Fitting an antibody to an ACT domain-containing protein

How does a binder cover a surface that is both greasy and charged? This site on an ACT domain-containing protein from Herpetosiphon spans helix, strand and loop. It mixes tryptophans and other nonpolar residues, which tend to prefer burial, with arginines and exposed backbone, which need water or polar partners.

The target sequence is: MAVDSSAFIVVPVEATVPVLWRAMRSIRTSLNITRIYWHPDEHVRDGCHFRLEVPVAQLHDPATARGRIQSILVDHGAALL

The starting antibody Fv is: VH: QVQLQQSGPGLVKPSGTLSLTCAVSGAPITSEDLWSWVRQSPGRGLEWIGGIFLGRLKLYSPSLKSRVTMSVDQPKNQFSLHLTSVTAADTAVYYCARFNEYSYYWGQGTLVTVSS VL: DIQLTQSPSSLSVSVGDRVTITCRASQAISDDLAWYQQKPGKAPKLLLYAVDSLGSGVPSRFSGSGSGTDFTLTISSLQPEDFATYYCQHQDNRLFFGGGTKVEIK

The two are predicted to dock like this:
């Protein structure tokens, strides 16, 4: 389910928590943002499915941000859902 | 600087409930770290009991899941362990700990003895 | 569940010796593998994380290597303060610990 809100870019992912930690750190550094929120999907696996929420208000270039976020996630070993 | 301060009784009766609390200073327990309980005994070594992410996502060791609950007191920045139906096999040093990508902080440990 | 098997379980060594400790996982794991040092009466202290990255304040005589199922901690020249028990640890959403390796003075 994609979020149409201008408040967040939402990216559903499959990853272990250590992979997600490294990816989120890289996203924060690359996009120069301070916060990413993440929420587990309680109905799929033992905490392996998450929804990342990246605040749009902090983004320097929102138009390209989704692609950059997705690329960083894949580079760290996350699977896009 | 992150500090983890443990409290709770060191003696518990068989079939009773072991309860420990970890007070955290220097970081919020709602952070994205894994706020954990680990125990250590001569017979089993180090054993992860469970942990809490984001102050709310609770994961438990499968072998202990039926007897373990954890709770968070966000205003006090504390998290707690409850282990029910204890036996002598649960005698151990219990640690609270903070795990993340590159740093690992441990409390000082609490010896909990299960004895009548 | 993933099981981590350390070897040897103990060894007797002298100051200056090169020490090698292995950690074998029951199945292939990610590079989220750490090593800890523990002295009696103390909590474990982080030595290495992510296989080969040194923890804060850890001397360079400690090093790590490995991938998949086989990981190694090496102490290039043992110092008197290095007599301790060493544990490997893997993390996914849960934590798994090795059984420990006790390094004793010969």
């Amino acid at each position: 389910m994609a979020v149409d809100s201008s408040a967040f870019i939402v990216v559903p992912v499959e990853a272990t928590v250590p992979v997600l930690w490294r990816a989120m750190r890289s996203i924060r550094t690359s996009l120069n943002i301070t916060r990413i929120y993440w929420h587990p999907d309680e109905h799929v696996r033992d905490g392996c499915h998450f929804r990342l929420e990246v605040p749009v208000a902090q983004l320097h270039d929102p138009a390209t941000a989704r692609g950059r976020i997705q690329s960083i996630l894949v580079d760290h070993g996350a699977a896009l859902l | 600087q992150v500090q983890l301060q443990q409290s709770g009784p060191g003696l518990v009766k068989p079939s009773g409930t072991l309860s420990l609390t970890c007070a955290v200073s220097g970081a919020p327990i709602t952070s994205e770290d894994l706020w954990s309980w680990v125990r250590q005994s001569p017979g089993r070594g180090l054993e992860w009991i469970g942990g809490i992410f984001l102050g709310r996502l609770k994961l438990y060791s499968p072998s202990l899941k039926s007897r373990v609950t954890m709770s968070v007191d966000q205003p006090k920045n504390q998290f707690s362990l409850h282990l029910t139906s204890v036996t002598a096999a649960d005698t151990a040093v219990y640690y609270c700990a903070r795990f993340n990508e590159y740093s690992y902080y441990w409390g000082q440990g609490t010896l909990v003895t299960v004895s009548s | 569940d993933i099981q981590l098997t350390q070897s040897p379980s103990s060894l007797s060594v002298s100051v200056g010796d090169r020490v090698t400790i292995t950690c074998r996982a029951s199945q292939a794991i990610s590079d989220d593998l750490a090593w800890y040092q523990q002295k009696p009466g103390k909590a474990p202290k982080l030595l290495l994380y992510a296989v080969d990255s040194l923890g804060s304040g850890v001397p360079s005589r400690f090093s790590g290597s490995g991938s998949g199922t086989d990981f190694t901690l090496t102490i290039s020249s043992l110092q008197p303060e290095d007599f301790a028990t060493y544990y490997c640890q893997h993390q996914d959403n849960r934590l798994f610990f090795g059984g420990g390796t006790k390094v004793e003075i010969k």

Every structure and binding outcome here is computed, not measured. Residues are numbered sequentially along each chain, with no antibody numbering scheme. Each mutant is built from the working design, the best so far, and replaces it only by ranking higher.

Heavy-chain E32 lies against target W38 and makes a backbone hydrogen bond to W21, while heavy-chain F53 contacts target V17, W21 and W38. Is predicted binding lower or higher after E32L and F53Y? Lower. The mutant cannot be placed reliably, so its contacts are unknown. The added hydroxyl may suit these nonpolar neighbors poorly, but either mutation could be responsible.

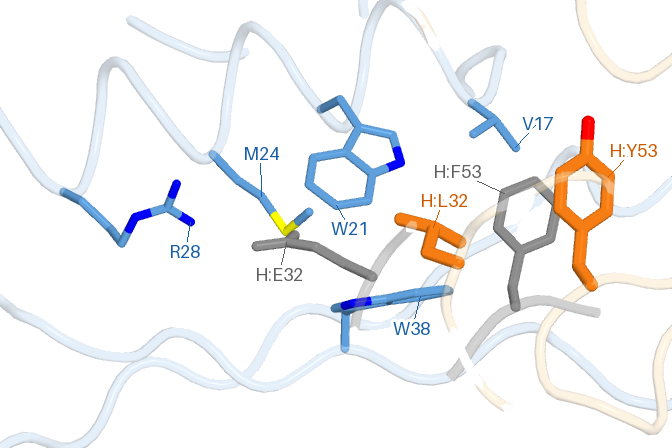
Heavy-chain E32L and F53Y near target V17, W21 and W38, with old side chains gray, new ones orange and target residues blue. Throughout, dashed lines are the polar contacts of just the one model drawn; the discussion ignores those that don't recur across predictions.

Heavy-chain L34 grazes target W21, and heavy-chain L57 rests on target P40. Would you expect L34S with L57R to bind more tightly or more loosely? More loosely, by prediction. No dependable binding geometry emerges. Both mutations give up a leucine for something polar, and the arginine may be unwelcome near target R45.

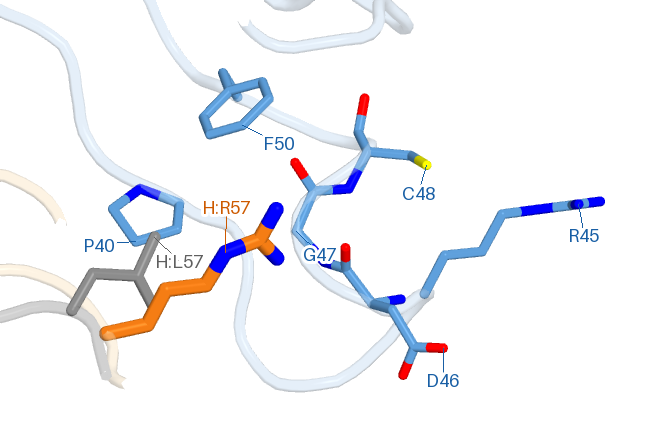
Heavy-chain L57R, laid onto the earlier design's pose, near target P40, R45 and F50.

Consider heavy-chain E32K, at the position beside both target tryptophans, with light-chain Q91Y, where glutamine contacts target P18 and W21. Is the pair worth making? Probably not; binding is predicted to fall. The mutant's placement is uncertain. Lysine brings positive charge toward an arginine-rich surface, a plausible cost that cannot be separated from the tyrosine's effect.

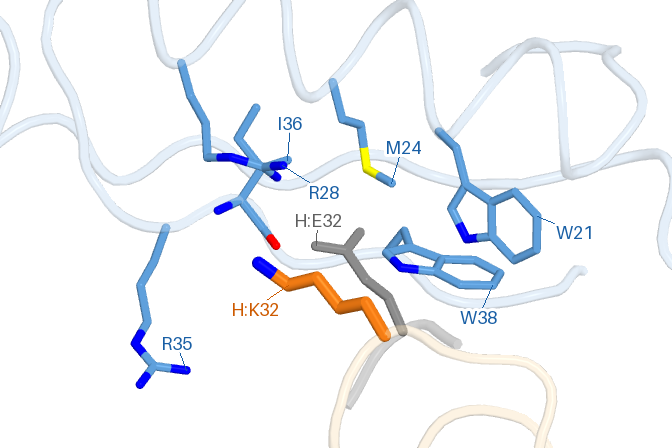
Heavy-chain E32K, laid onto the earlier design's pose, near target W21, R28 and W38.

Heavy-chain N100 only brushes target W21. Light-chain D32 touches target P18 and forms a salt bridge with R22. Could heavy-chain N100G and light-chain D32Y give a tighter modelled hold? Yes, and both enter the working design. The glycine still just brushes W21, while the tyrosine spreads over P18, W21 and R22, and light-chain D31 takes over the salt bridge. The pair may help by covering more of the helix while keeping the arginine paired.

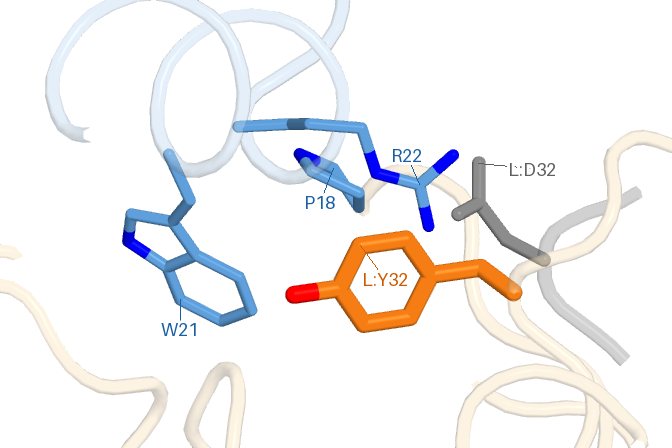
Light-chain D32Y with target P18, W21 and R22.

Light-chain D92 now makes only glancing contact with target T16 and P18. Does D92L reduce predicted affinity? Yes, by a large margin, and the model finds no trustworthy arrangement for the complex. So little contact does not explain so large a loss. Perhaps a small polar residue here supports the loop's shape or needs to stay hydrated.

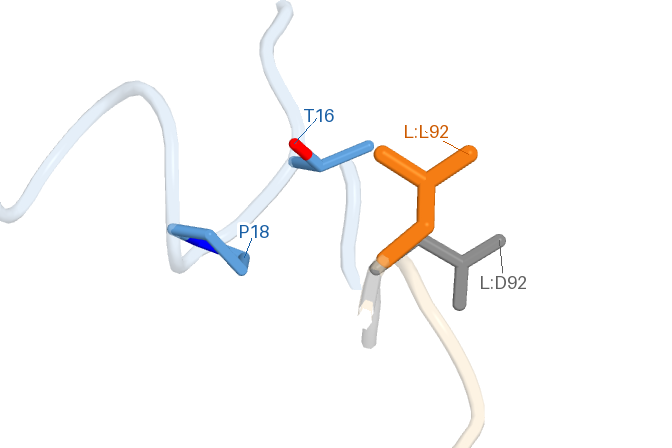
Light-chain D92L, laid onto the earlier design's pose, near target T16 and P18.

Heavy-chain L57 sits against target P40, G47 and F50. Light-chain N93 touches target T16 and V17 and hydrogen-bonds to the backbone of V17 and G47. Is predicted binding lower or higher after heavy-chain L57N and light-chain N93V? Much lower, with no reliable placement. The pair probably mismatches both spots: asparagine offers less nonpolar surface than leucine, and a valine side chain cannot form hydrogen bonds.

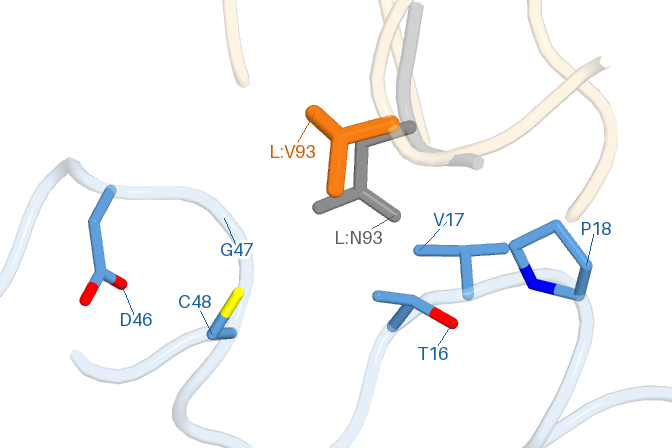
Light-chain N93V, laid onto the earlier design's pose, near target T16, V17 and G47.

Heavy-chain G100 skims target W21, and light-chain Y32 covers target P18, W21 and R22. Should G100N with Y32E bind more tightly or more loosely in the model? More loosely, and the new contacts cannot be read with confidence. Restoring the asparagine and an acid roughly undoes the earlier pair. An acid may be a poor cover for P18, though the two mutations remain entangled.

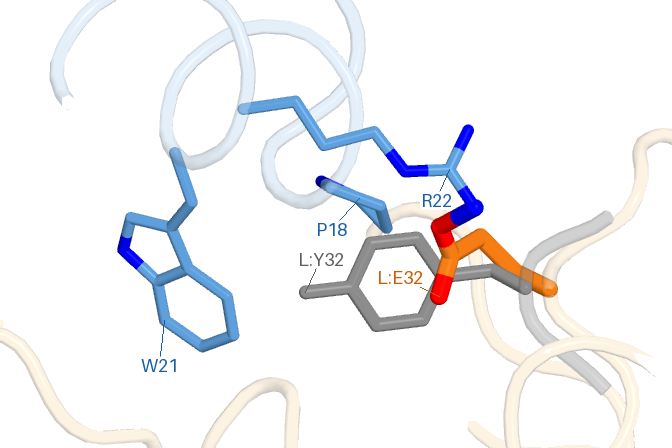
Light-chain Y32E with target P18, W21 and R22.

Heavy-chain E101 lies along target W21 and R25, forming a salt bridge with R25, while light-chain D92 grazes target T16 and P18. Is heavy-chain E101D with light-chain D92I worthwhile? Probably not; predicted binding falls steeply, and no credible geometry is found. The shorter acid might struggle to reach R25. However, leucine alone at light-chain 92 is already very costly, so the similar isoleucine could account for the loss.

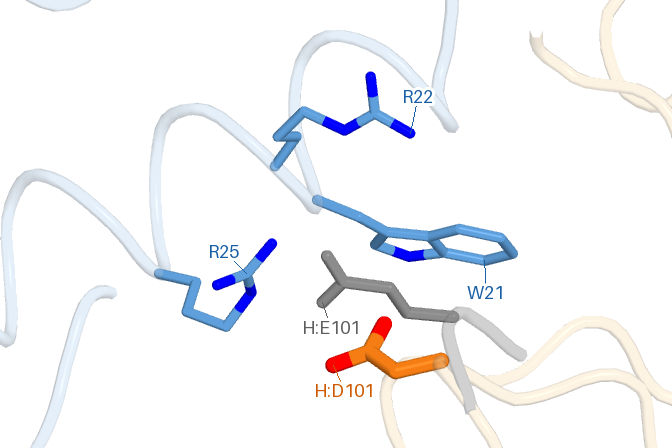
Heavy-chain E101D, laid onto the earlier design's pose, near target W21, R22 and R25.

Heavy-chain F53 contacts target V17 and W38, and light-chain Q91 contacts target P18 and W21. Could F53L and Q91L tighten the predicted hold? Yes, and the working design takes both. Heavy-chain L53 keeps its predecessor's partners and adds target F50, while light-chain L91 meets the same two residues as before. Target T16 trades contact with light-chain N93 for D92. Flexible, nonpolar leucines plausibly fit these greasy surfaces better, though neither earns the credit alone.

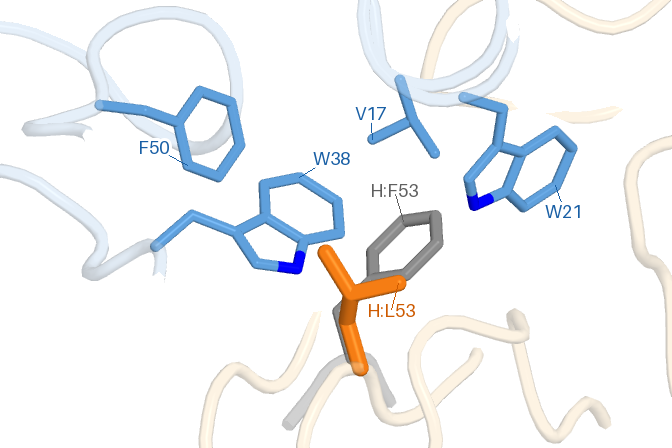
Heavy-chain F53L with target V17, W21, W38 and F50.

Heavy-chain L53 nestles among target V17, W38 and F50, and light-chain Y32 now rests on target P18 alone. Do L53F and Y32D reduce predicted affinity? Yes. The phenylalanine misses W38, and the aspartate bridges to target R22 while light-chain D31 loses that bridge. Hydrogen bonds from heavy-chain E32 to target W38 and heavy-chain R56 to target H39 also vanish. The salt bridge seems merely relocated, leaving nothing to offset the losses.

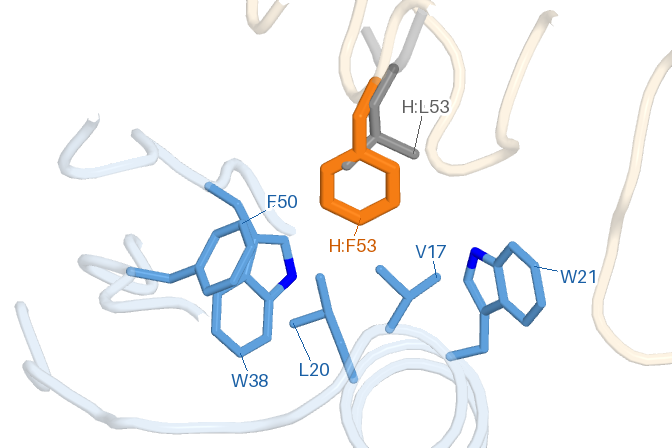
Heavy-chain L53F with target V17, W38 and F50.

Heavy-chain R56 hydrogen-bonds to target H39 in the working design. Is predicted binding lower or higher after R56D? Higher, so it is kept. The aspartate forms a salt bridge with target R45, and heavy-chain L57 and L59 gain contact with R45 and G47 respectively, although heavy-chain E32 loses its hydrogen bond to target W38. This mutation stands alone, and it likely works by turning repulsion near R45 into attraction.

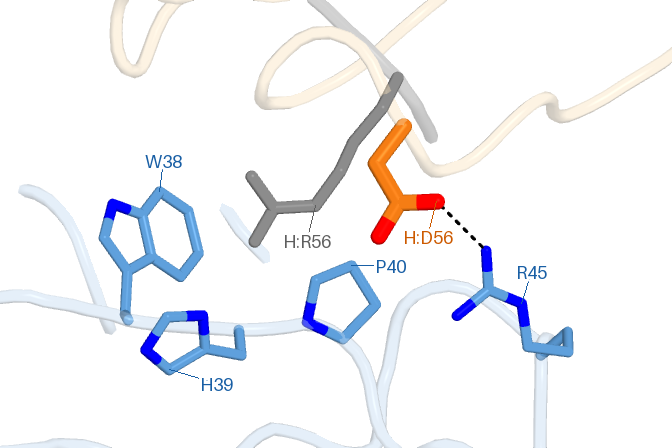
Heavy-chain R56D with target H39, P40 and R45.

Heavy-chain G55 has no lasting contact with the target, while heavy-chain Y102 leans on target R25 and hydrogen-bonds to it. Would you expect G55L with Y102F to bind more tightly or more loosely? More tightly, by prediction, and both are carried forward. The leucine finds no steady partner either, and the phenylalanine stays against R25 without the hydrogen bond. Heavy-chain D56 adds a backbone hydrogen bond to target R45, and heavy-chain E32 regains its bond to target W38 while losing a salt bridge to R28. The benefit may be indirect, through loop shape.

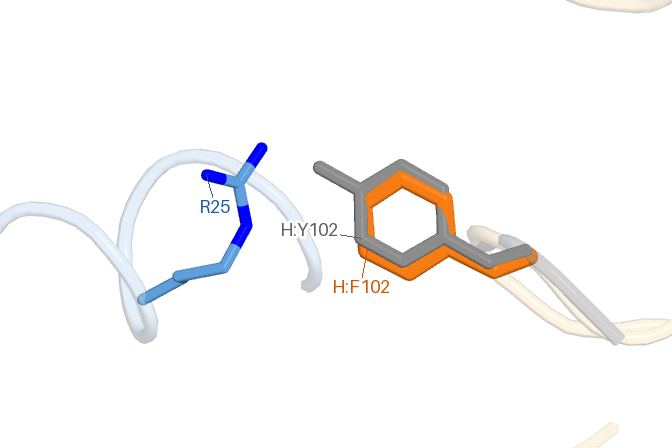
Heavy-chain Y102F with target R25.

Heavy-chain L59 touches target G47, and light-chain D92 touches target T16. Is L59Y with D92Q worth making? Probably not; binding is predicted to fall. Both contacts persist, the tyrosine hydrogen-bonds to the G47 backbone, and heavy-chain L54 reaches target H39. Light-chain N93 switches its backbone partners from target D46 to V17 and G47. But target R45 loses its backbone bond with heavy-chain D56 and its contact with L57, which may outweigh the additions.

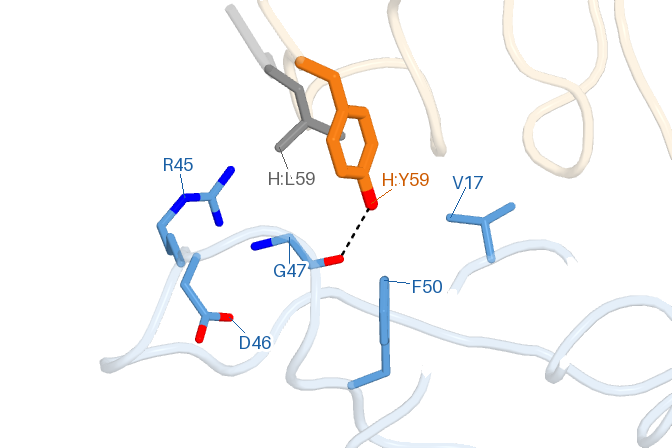
Heavy-chain L59Y with target R45, D46 and G47.

Light-chain Y32 rests on target P18, and light-chain D92 on target T16. Could Y32V and D92N give a tighter modelled hold? No, it stays similar, and the working design stands. Both contacts survive, and heavy-chain E32 picks up a salt bridge with target R28. Apparently a small nonpolar side chain can cover P18, and light-chain 92 can do without its charge.

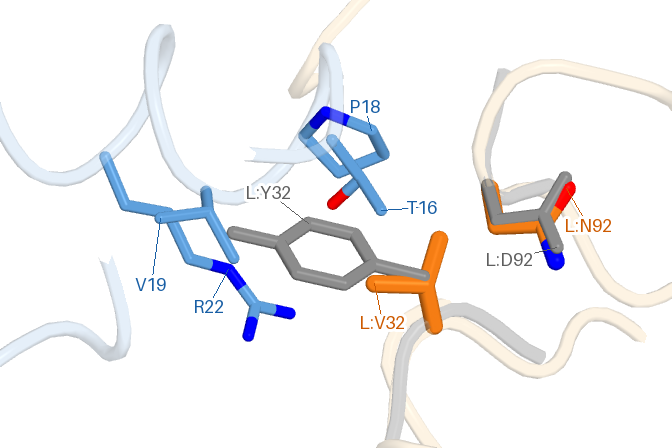
Light-chain Y32V and D92N with target T16, P18 and R22.

Heavy-chain L57 contacts target P40, R45 and F50, and heavy-chain L59 contacts target G47. Do L57I and L59P reduce predicted affinity? Yes, greatly. The isoleucine loses R45, and the proline makes no steady contact. Light-chain N93 gives up its bond to target D46 and its packing against G47 and C48, bonding instead to the V17 and G47 backbone. Altered branching and proline's rigid backbone may together spoil the fit to this target loop.

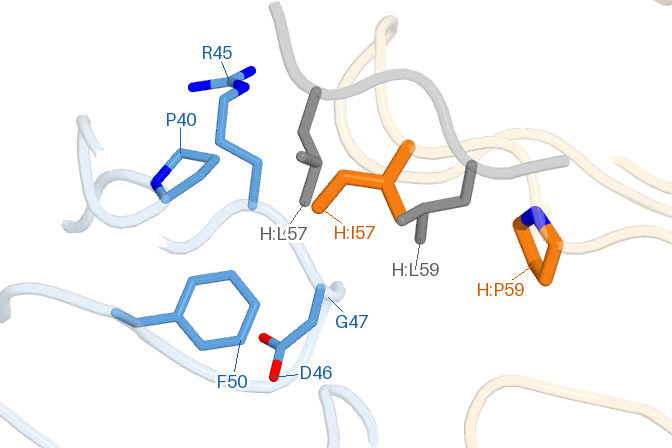
Heavy-chain L57I and L59P with target P40, R45, G47 and F50.

Heavy-chain E32 lies against target W38, hydrogen-bonds to it, and makes a backbone bond to W21; light-chain D92 touches target T16. Is predicted binding lower or higher after E32N and D92N? Neither; it is essentially the same, so the pair is set aside. The asparagines reproduce all these contacts, suggesting that neither negative charge is essential.

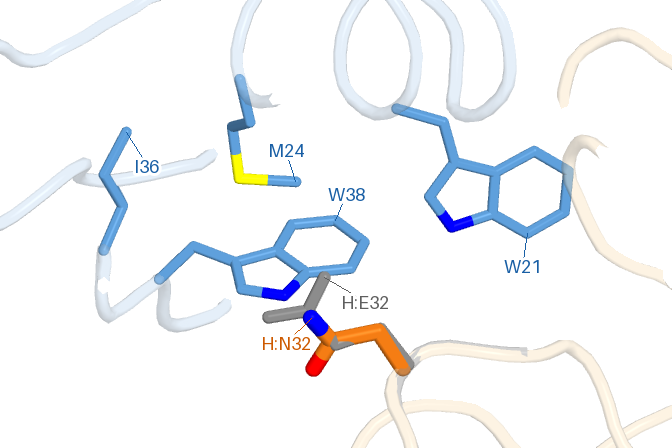
Heavy-chain E32N with target W21, M24 and W38.

Heavy-chain E32 engages target W21 and W38, and light-chain L91 contacts target P18 and W21. Should E32F with L91F bind more tightly or more loosely in the model? Neither; it binds about as well and is not adopted. Heavy-chain F32 keeps the backbone bond and touches target V17, L20, W21, W38 and F50, while light-chain F91 adds V17. Heavy-chain L54 gains F50, but L53 loses W38 and F50, and E101 loses its packing against R25. The rings seem to displace contacts as well as add them.

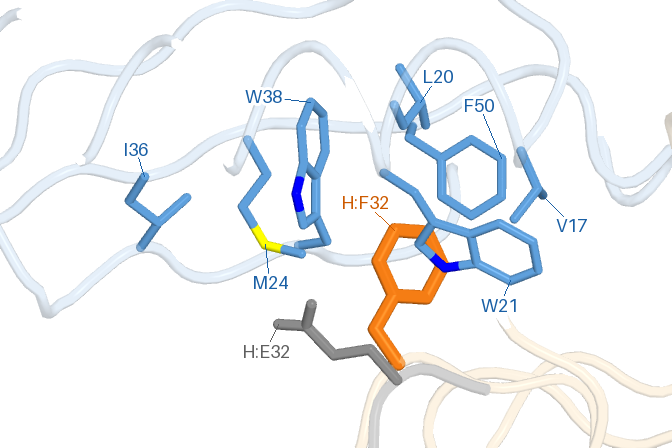
Heavy-chain E32F with target V17, L20, W21, W38 and F50.

The best design overall carries heavy-chain F53L, G55L, R56D, N100G and Y102F, plus light-chain D32Y and Q91L. It ranks far above the start in predicted binding, and its interface is modelled with confidence.

Its sequence is: VH: QVQLQQSGPGLVKPSGTLSLTCAVSGAPITSEDLWSWVRQSPGRGLEWIGGILLLDLKLYSPSLKSRVTMSVDQPKNQFSLHLTSVTAADTAVYYCARFGEFSYYWGQGTLVTVSS VL: DIQLTQSPSSLSVSVGDRVTITCRASQAISDYLAWYQQKPGKAPKLLLYAVDSLGSGVPSRFSGSGSGTDFTLTISSLQPEDFATYYCQHLDNRLFFGGGTKVEIK

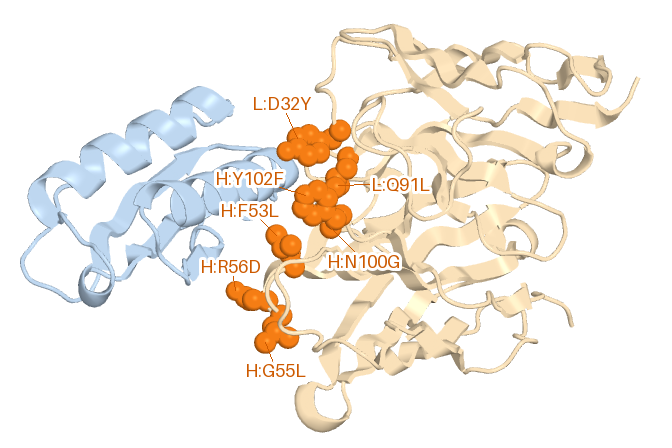
The final complex, with the target pale blue, the binder pale orange and side chains that differ from the start as orange spheres.

What does this target want? The predictions favor nonpolar cover for its greasy residues: leucines at heavy-chain 53, 54 and 57 across target V17, W38, P40 and F50, leucine at heavy-chain 59 against target G47, leucine at light-chain 91 against target P18 and W21, and tyrosine or valine at light-chain 32 over P18. They favor acids facing the arginines: heavy-chain D56 for target R45, light-chain D31 for target R22, and heavy-chain E101 for target R25, with heavy-chain F102 alongside. Of these, only the gain from D56 is shown in isolation.

They also favor small polar residues on the light chain: aspartate or asparagine at 92, and asparagine at 93 to meet the backbone of the target's D46 loop. Heavy-chain 32, with its backbone bond to target W21, accepts glutamate, asparagine or phenylalanine in the combinations tried. The predictions argue against a greasy side chain at light-chain 92, positive charge near target R45, and changes that loosen the contacts of heavy-chain 56 to 59 with that arginine's loop.